Researcher: The target is glutamine--fructose-6-phosphate aminotransferase [isomerizing], from Gammaproteobacteria.

Target sequence: MLKNIFSTWNTQDVIPSMLQGLQRLEGEYGNFEGVGVATLMDRRIRHQYTQGTGPDLQHLLQKQSFSGHLGIAYMQPESAKYEKNGSVVHFYTTERLAVAYHGVIDNLSDIRNELWALGYEFETKTNGELVLSLIQRYLDIKLSPIDAIKTSAAHLQGIFALMALFAEPELLLAAGKYCPLQISVNGSLGYLGYDTKALSLLSSPITLVAEGNPVVLRPATTALSIENDFASF

Starting nanobody: QVQLVESGGGLVQAGGSLRLSCAASGSIINIQRMGWYRQAPGKQRELVAAIYDNGNIEYADSVKGRFTISRDNAKNTVYLQMNSLKPGDTAVYYCNLITFYDGDFFRYWGQGTQVTVSS

Structure prediction before any mutation:
């Protein structure tokens, strides 16, 4: 579900805002099979997932002292309700890169074969791991995070929404193919998402971002930065 | 309640041509993509061609230059013109429709039509 992935940033800690966002979406759209967050602080990605609810996740995050200025939240739909390929959120993380995506990608078998031929090995062989590994391959040949995401999105065939956390440099990047990215900023707090109804439950007003470029978020020392092909800068 | 009806499959000699069509009917809203997949025996189903709502087109490398996808939006119909057919194009061809509704993508499949290319 495109409504099941969002990113947030805050000049303070994003954890309270992410948990409130998950609670609001759960109230509107019903139960999920599970909820997860990934946050970035001090060049470290931390991830937690539970098959429980937002309160269960809150307990785990407090016990482990989670914090951060940039984060991705996601909700897994109940599998019995959603038999369509586009219903599942695909997530994978290493110490330095995290990826969440939703949608249809038609060429993942070809991507796997290409990466295998280049010597990449897979722990889980899940779709999330494959997309993360494609991005990592472009980083390994010295593309910047922005160029790695742009090139990966161009290489992937389908309709999808993708969010990534980079530990170095510290960045959150959001990109899509045939999925309009949307943003809402309210004071020191910002949200990124791909579904207008869902994002409006979190914050208003909502601004549509023109397709073609990833949205780039940097840590609290910089203002929200949006890059696209149509920007006059 | 979306129904996809495929037609135009059959037997053809190598080097020949076929034209597939797929008409979509029922409660159709917000079509994002129409396309064709194929599945040969013992192989995974693969995308052959897709046409997006904005008019962008994608092809599998193995069919570029030989196959052409087109659509008639008034009829919610997608076509696949297959020229210079090879025995390796033998497969069941499936129509595929993707819609966007209430924050979700929904995929619909036809029953498939057999294409057989003899040497």
């Amino acid at each position: 579900m495109l409504k099941n992935i969002f990113s947030t940033w805050n000049t303070q800690d994003v954890i309270p805002s992410m948990l409130q966002g998950l609670q609001r979406l759960e109230g509107e759209y019903g139960n999920f099979e599970g909820v997860g967050v990934a946050t970035l602080m001090d060049r470290r990605i931390r991830h937690q997932y539970t098959q429980g609810t937002g309160p269960d996740l809150q307990h785990l995050l407090q016990k482990q002292s989670f914090s951060g200025h940039l984060g991705i939240a996601y909700m897994q739909p109940e599998s019995a309700k959603y038999e369509k390929n586009g219903s599942v959120v695909h997530f994978y993380t290493t110490e330095r890169l995290a990826v969440a995506y939703h949608g249809v990608i038609d060429n993942l078998s070809d991507i796997r074969n290409e990466l295998w031929a280049l010597g990449y090995e897979f722990e889980t062989k899940t779709n999330g791991e494959l997309v993360l590994s494609l991005i990592q391959r472009y980083l390994d040949i010295k593309l910047s995070p922005i160029d790695a995401i742009k090139t990966s999105a161009a290489h992937l065939q389908g309709i999808f929404a993708l969010m990534a956390l980079f530990a170095e440099p510290e960045l959150l990047l959001a990109a899509g193919k045939y999925c309009p990215l949307q943003i809402s900023v309210n004071g020191s707090l910002g949200y990124l998402g791909y579904d207008t109804k869902a994002l409006s439950l979190l914050s208003s007003p909502i601004t549509l971002v023109a397709e073609g470029n990833p949205v780039v978020l940097r840590p609290a020392t910089t203002a929200l930065s949006i890059e696209n092909d149509f920007a006059s800068f | 309640q979306v129904q996809l009806v495929e037609s135009g499959g059959g037997l053809v000699q190598a080097g020949g041509s076929l034209r597939l069509s797929c008409a979509a009917s029922g409660s159709i809203i917000n079509i994002q993509r129409m396309g064709w997949y194929r599945q040969a025996p013992g192989k995974q189903r693969e995308l052959v061609a897709a046409i997006y709502d904005n008019g962008n087109i994608e092809y599998a490398d193995s069919v570029k230059g030989r196959f052409t996808i087109s659509r008639d939006n008034a009829k919610n119909t997608v076509y696949l013109q297959m020229n210079s057919l090879k025995p390796g194009d033998t497969a069941v061809y499936y129509c595929n429709l993707i819609t966007f509704y209430d924050g979700d993508f929904f995929r619909y499949w036809g029953q498939g039509t057999q294409v057989t290319v003899s040497s």

All structures and binding effects here are computed predictions, not measurements.

Numbering each chain sequentially, the first step changes binder Arg33 to Val in CDR1. What happens?

Modeller: It is predicted to be very harmful. Arg33 forms a salt bridge with target Asp106 and lies against target Ile159. Valine lacks both the charge and the reach, and the variant has no reliable pose.

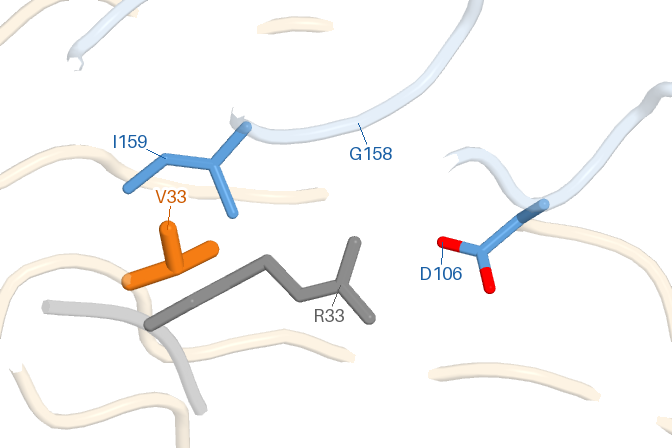
Arg33 to Val near target Asp106 and Ile159, with the old side chain gray, the new one orange and target residues blue. Throughout, dashed lines are the polar contacts of just the one model drawn; the description keeps to bonds found in a majority of the models.

Researcher: What about Tyr52 to Asn in CDR2?

Modeller: Affinity is expected to fall sharply. The tyrosine rests against target Ile159 and Tyr178, a surface that small, polar asparagine probably cannot cover. No dependable binding arrangement emerges.

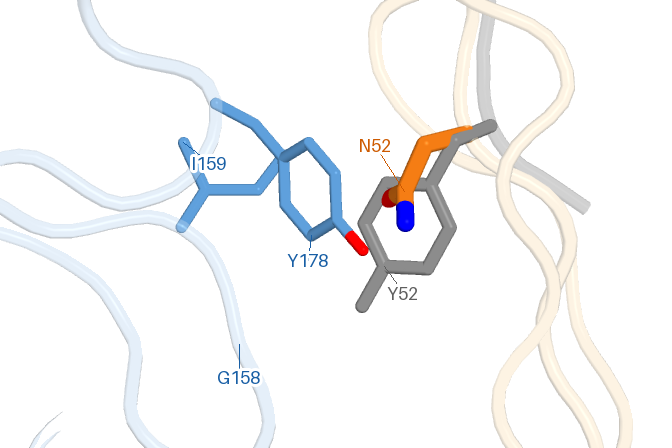
Tyr52 to Asn beside target Ile159 and Tyr178.

Researcher: And Arg33 to Met?

Modeller: This is predicted to be very harmful too, and the pose is uncertain. Methionine is long but neutral, so together with valine it suggests that the charge facing target Asp106 matters. The starting design remains the current lead.

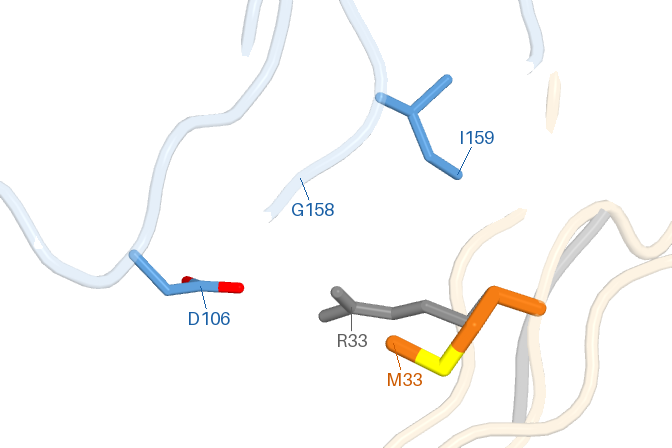
Arg33 to Met beside target Asp106 and Ile159.

Researcher: In CDR3, what does Phe100 to Arg do?

Modeller: It is expected to enhance affinity, and is carried forward. Packing against target Leu2 gives way to a hydrogen bond with the backbone of target Tyr194, which may suit a long, flexible donor. Binder Arg107 also gains a salt bridge with target Asp106.

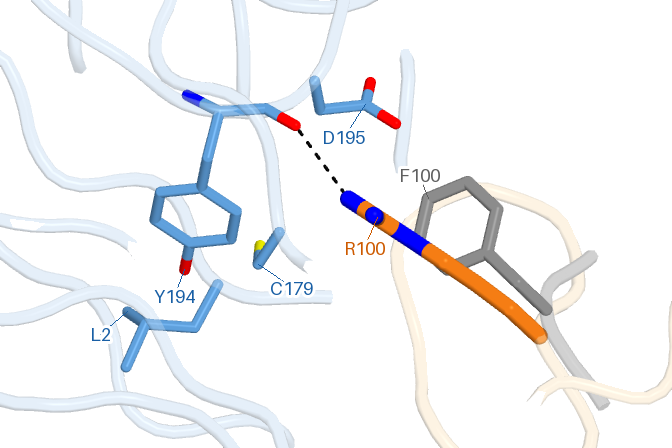
Phe100 to Arg with target Leu2, Tyr194 and Asp195.

Researcher: How does Phe106 to Leu, in the same loop, fare?

Modeller: It is predicted to be helpful and joins the current lead. Either side chain only grazes the loop around target Asn85, so the benefit may be indirect: binder Asp104 gains a salt bridge with target Lys3, and binder Phe105 now meets target His102.

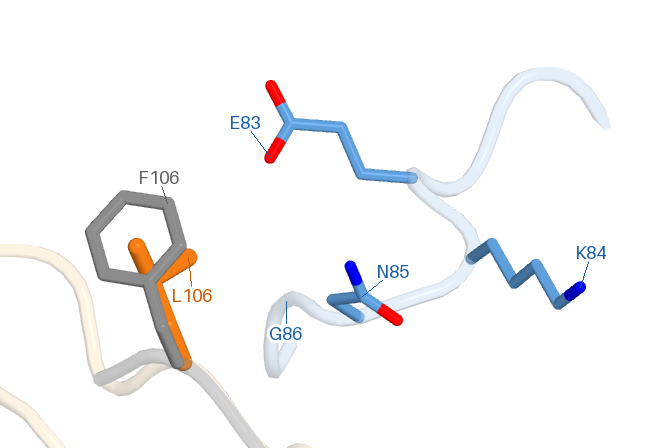
Phe106 to Leu near target Glu83, Asn85 and Gly86.

Researcher: Suppose CDR3 takes Asp102 to Tyr, Phe105 to His and Arg107 to Val together?

Modeller: The set is expected to reduce affinity greatly. Asp102's salt bridge with target Lys197 disappears, as does Arg107's with target Asp106. The more polar histidine keeps target Ile159 but loses target His102, Gly103 and Cys179. No single substitution can be blamed.

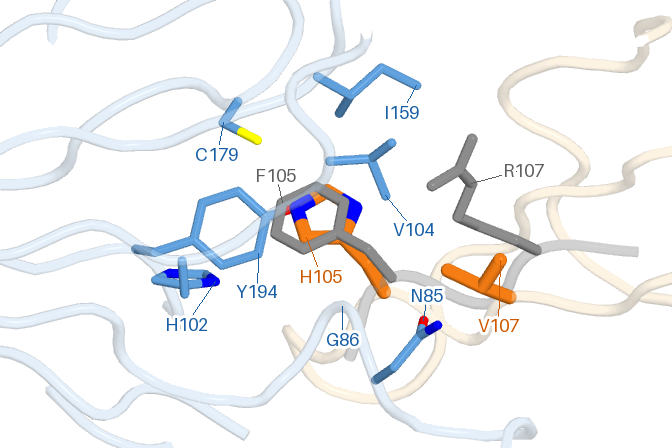
Phe105 to His and Arg107 to Val among target Asn85, His102, Val104 and Ile159.

Researcher: What about Tyr52 to Asp with Arg107 to Leu?

Modeller: The pair is predicted to be very harmful, leaving no trustworthy pose. It removes both the ring against target Ile159 and Tyr178 and the charge facing target Asp106, and either loss could contribute.

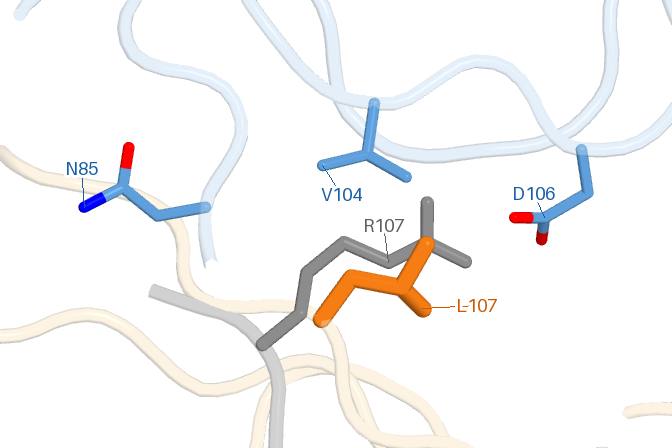
Arg107 to Leu near target Asn85, Val104 and Asp106.

Researcher: And Asn56 to Asp with Ile57 to Leu, in CDR2?

Modeller: Together they are expected to enhance affinity, and both enter the current lead. Asp56 touches and hydrogen-bonds to target Tyr178 as asparagine does, while position 57 has no stable contact either way. Binder Asp102 even loses its salt bridge, so the contacts do not explain the gain.

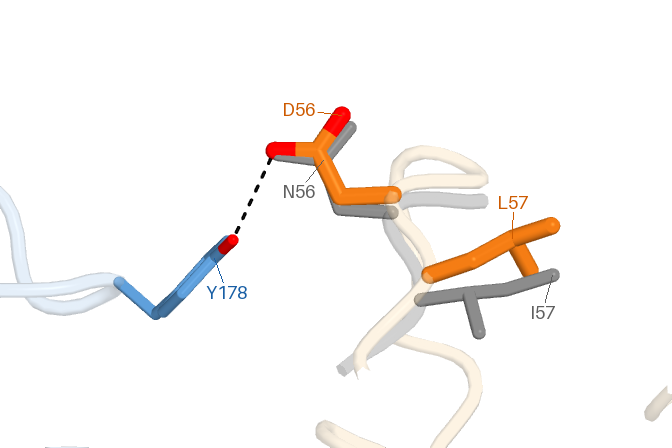
Asn56 to Asp and Ile57 to Leu with target Tyr178.

Researcher: What does Thr99 to Leu do in CDR3?

Modeller: It is predicted to be strongly harmful. Neither residue steadily touches the target, yet binder Ile98 loses target Val104, and binder Asp104 loses target Lys3. The bulkier side chain may distort the loop.

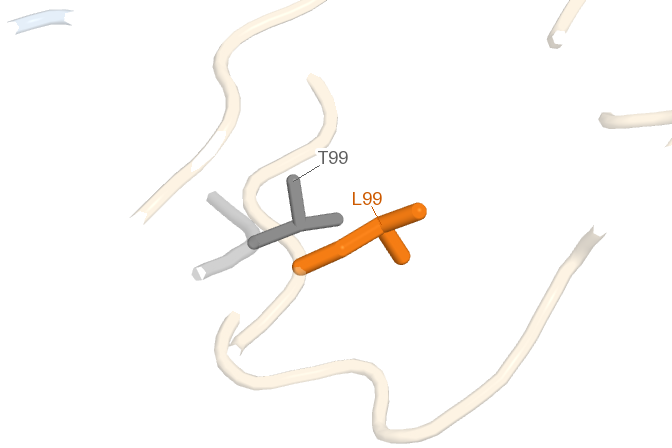
Thr99 to Leu, with no target residue close enough to draw.

Researcher: The next step combines Arg100 to Tyr, Asp104 to Glu and Arg107 to Leu. What follows?

Modeller: A large reduction in affinity is expected. Asp104 pairs with target Lys3 and hydrogen-bonds to target Ser87 and His102, whereas Glu104 hardly engages despite having the same charge. Tyr100 rests on target Leu2, and Leu107 keeps only its packing against target Val104. Their separate effects are unknown.

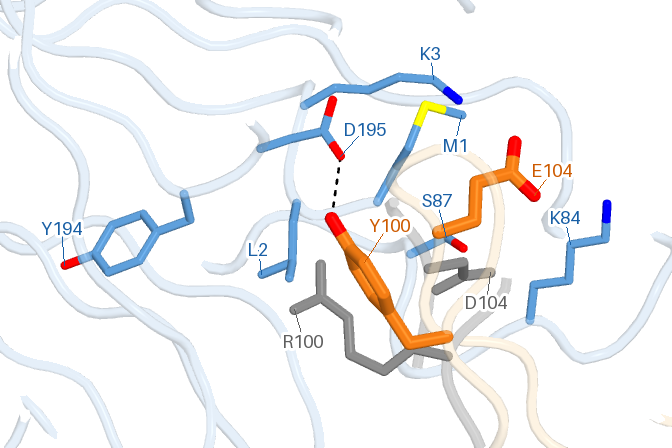
Asp104 to Glu and Arg100 to Tyr near target Leu2, Lys3, Ser87 and Tyr194.

Researcher: How about Asp53 to Lys in CDR2?

Modeller: It is predicted to be harmless, with no real gain, so the current lead stays. Binder Asp102 regains its salt bridge, but position 53 has no lasting target contact, which may be why it tolerates reversing the charge.

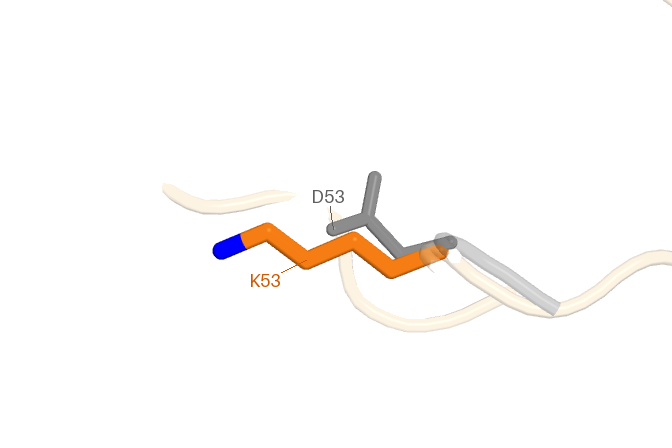
Asp53 to Lys, with no target residue near enough to show.

Researcher: And Asp104 to Leu alone?

Modeller: That is expected to reduce affinity greatly. Leucine still touches target Lys3 but cannot form the salt bridge or the side-chain hydrogen bonds to target Ser87 and His102. Neighbouring backbone bonds to target Ser87 and Asn85 also vanish, suggesting that aspartate anchors this stretch.

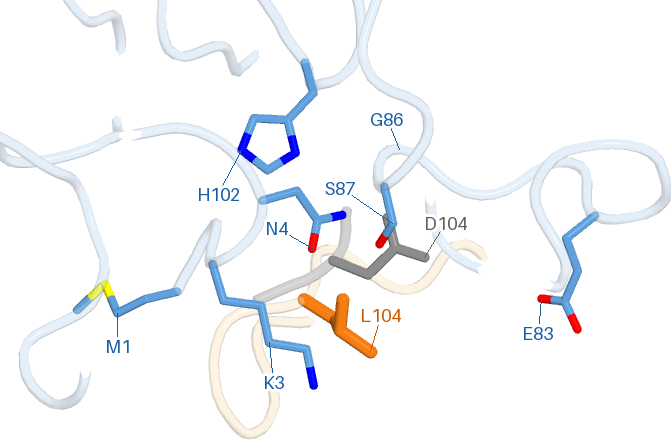
Asp104 to Leu among target Lys3, Ser87 and His102.

Researcher: What happens with Tyr52 to Gly, Asp56 to Gln and Asp102 to Gly?

Modeller: The combination is predicted to be very harmful. Gly52 has no side chain to cover target Ile159, and Gln56 touches target Tyr178 without the hydrogen bond. Asp102 has little contact to lose, though glycines might also loosen the loops. The causes cannot be separated.

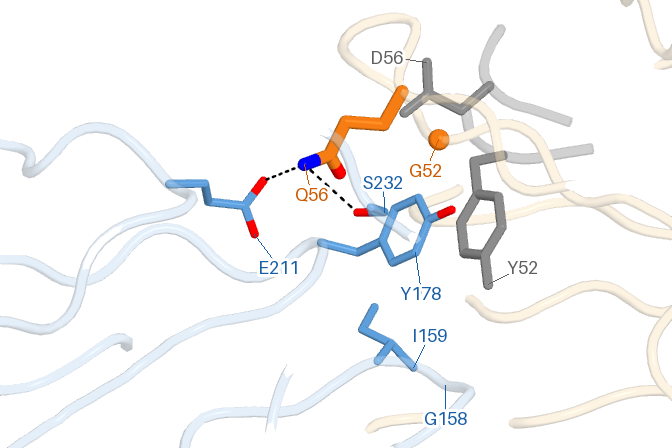
Asp56 to Gln and Tyr52 to Gly near target Ile159 and Tyr178.

Researcher: What about Phe105 to Tyr?

Modeller: Affinity is expected to drop steeply. The ring keeps target Ile159 and Cys179 but loses target His102 and Gly103, along with the backbone bond to target Ser87. The added hydroxyl probably fits poorly here, and new salt bridges from binder Arg100 and Asp102 do not compensate.

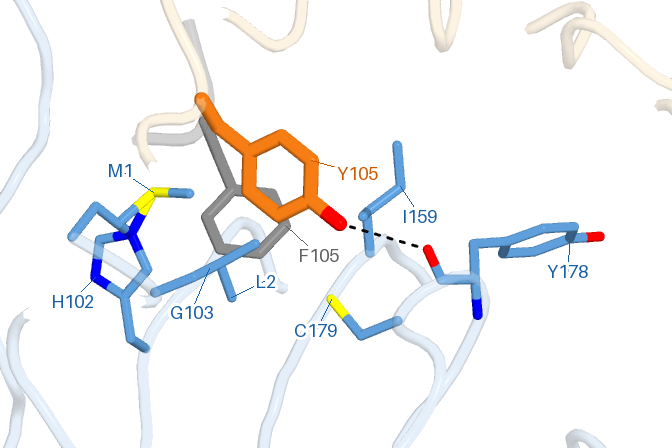
Phe105 to Tyr among target His102, Gly103, Ile159 and Cys179.

Researcher: And Tyr52 to Lys, Ile98 to Trp and Asp104 to Tyr together?

Modeller: They are predicted to be very harmful, and the binder cannot be placed reliably. In the current lead, Ile98 in CDR3 sits against target Val104 and Ile159, where tryptophan may be too large. The Tyr52 ring and Asp104 charge go too, so the cause is unresolved.

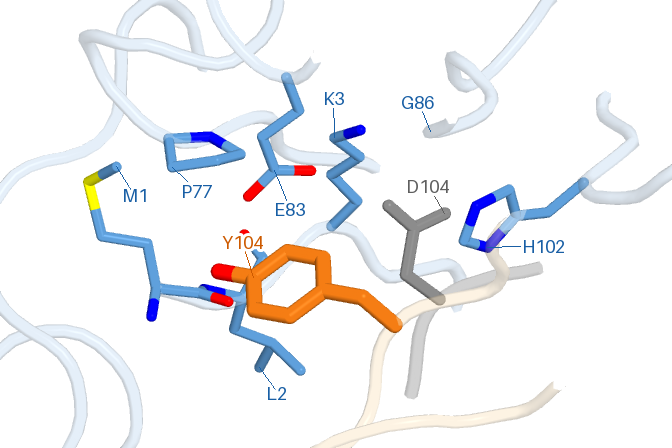
Asp104 to Tyr, laid onto the earlier design's pose, near target Lys3, Glu83 and His102.

Researcher: What comes of Asp53 to Lys, Tyr101 to Arg and Arg107 to Gln?

Modeller: This set is predicted to be helpful and becomes the current lead. Positions 53 and 101 make no steady contact. Gln107 gives up the salt bridge with target Asp106 but keeps target Val104 and adds backbone bonding to target Asn85. Binder Gly103 gains backbone hydrogen bonds to target His102 and Asp195, and binder Phe105 reaches target Phe160. CDR3 may be seated better, though no one substitution can take the credit.

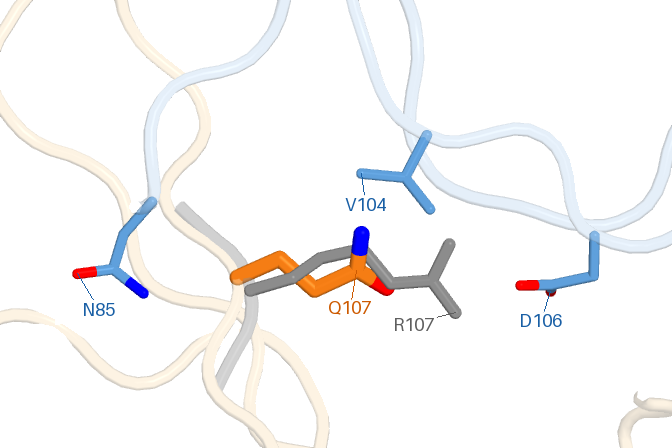
Arg107 to Gln beside target Asn85, Val104 and Asp106.

Researcher: On this background, how does Phe105 to Tyr fare?

Modeller: It is again expected to reduce affinity greatly. Tyrosine hydrogen-bonds to the backbone of target Tyr178 but loses target Ser87, His102, Gly103 and Phe160. Accommodating the hydroxyl seems to pull the residue out of place.

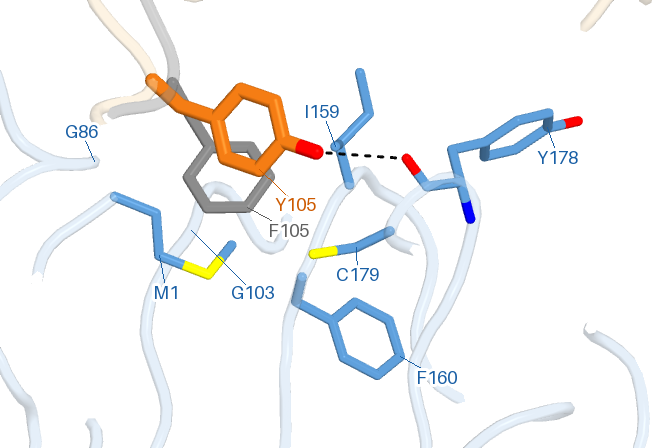
Phe105 to Tyr among target Ile159, Phe160, Tyr178 and Cys179.

Researcher: Which design is best overall?

Modeller: The one carrying Asp53 to Lys, Asn56 to Asp, Ile57 to Leu, Phe100 to Arg, Tyr101 to Arg, Phe106 to Leu and Arg107 to Gln. It is predicted to bind far better than the start, with a confidently modelled interface.

Final sequence: QVQLVESGGGLVQAGGSLRLSCAASGSIINIQRMGWYRQAPGKQRELVAAIYKNGDLEYADSVKGRFTISRDNAKNTVYLQMNSLKPGDTAVYYCNLITRRDGDFLQYWGQGTQVTVSS

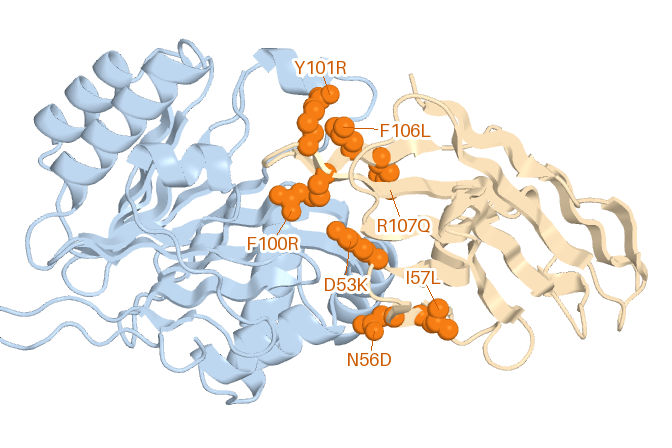
The whole final complex, with the target pale blue, the binder pale orange and side chains that differ from the start as orange spheres.

Researcher: So what does this target want from a binder?

Modeller: The predictions favor hydrophobic cover around target Ile159 from binder Tyr52, Ile98 and Phe105, flanked by two charge pairs: binder Arg33 with target Asp106, and binder Asp104 with target Lys3. They also favor arginine at binder position 100, leucine at 106, and a CDR3 backbone able to hydrogen-bond to target Asn85 and Ser87. Binder Asp56 supplies a hydrogen bond to target Tyr178, while binder position 53 accepts either charge and 107 can be glutamine, at least in combination.

On the binder, they argue against hydrophobic replacements for Arg33 or Asp104, losing the ring at 52, adding a hydroxyl at 105, and placing leucine at 99, even though that position makes no steady contact with the target.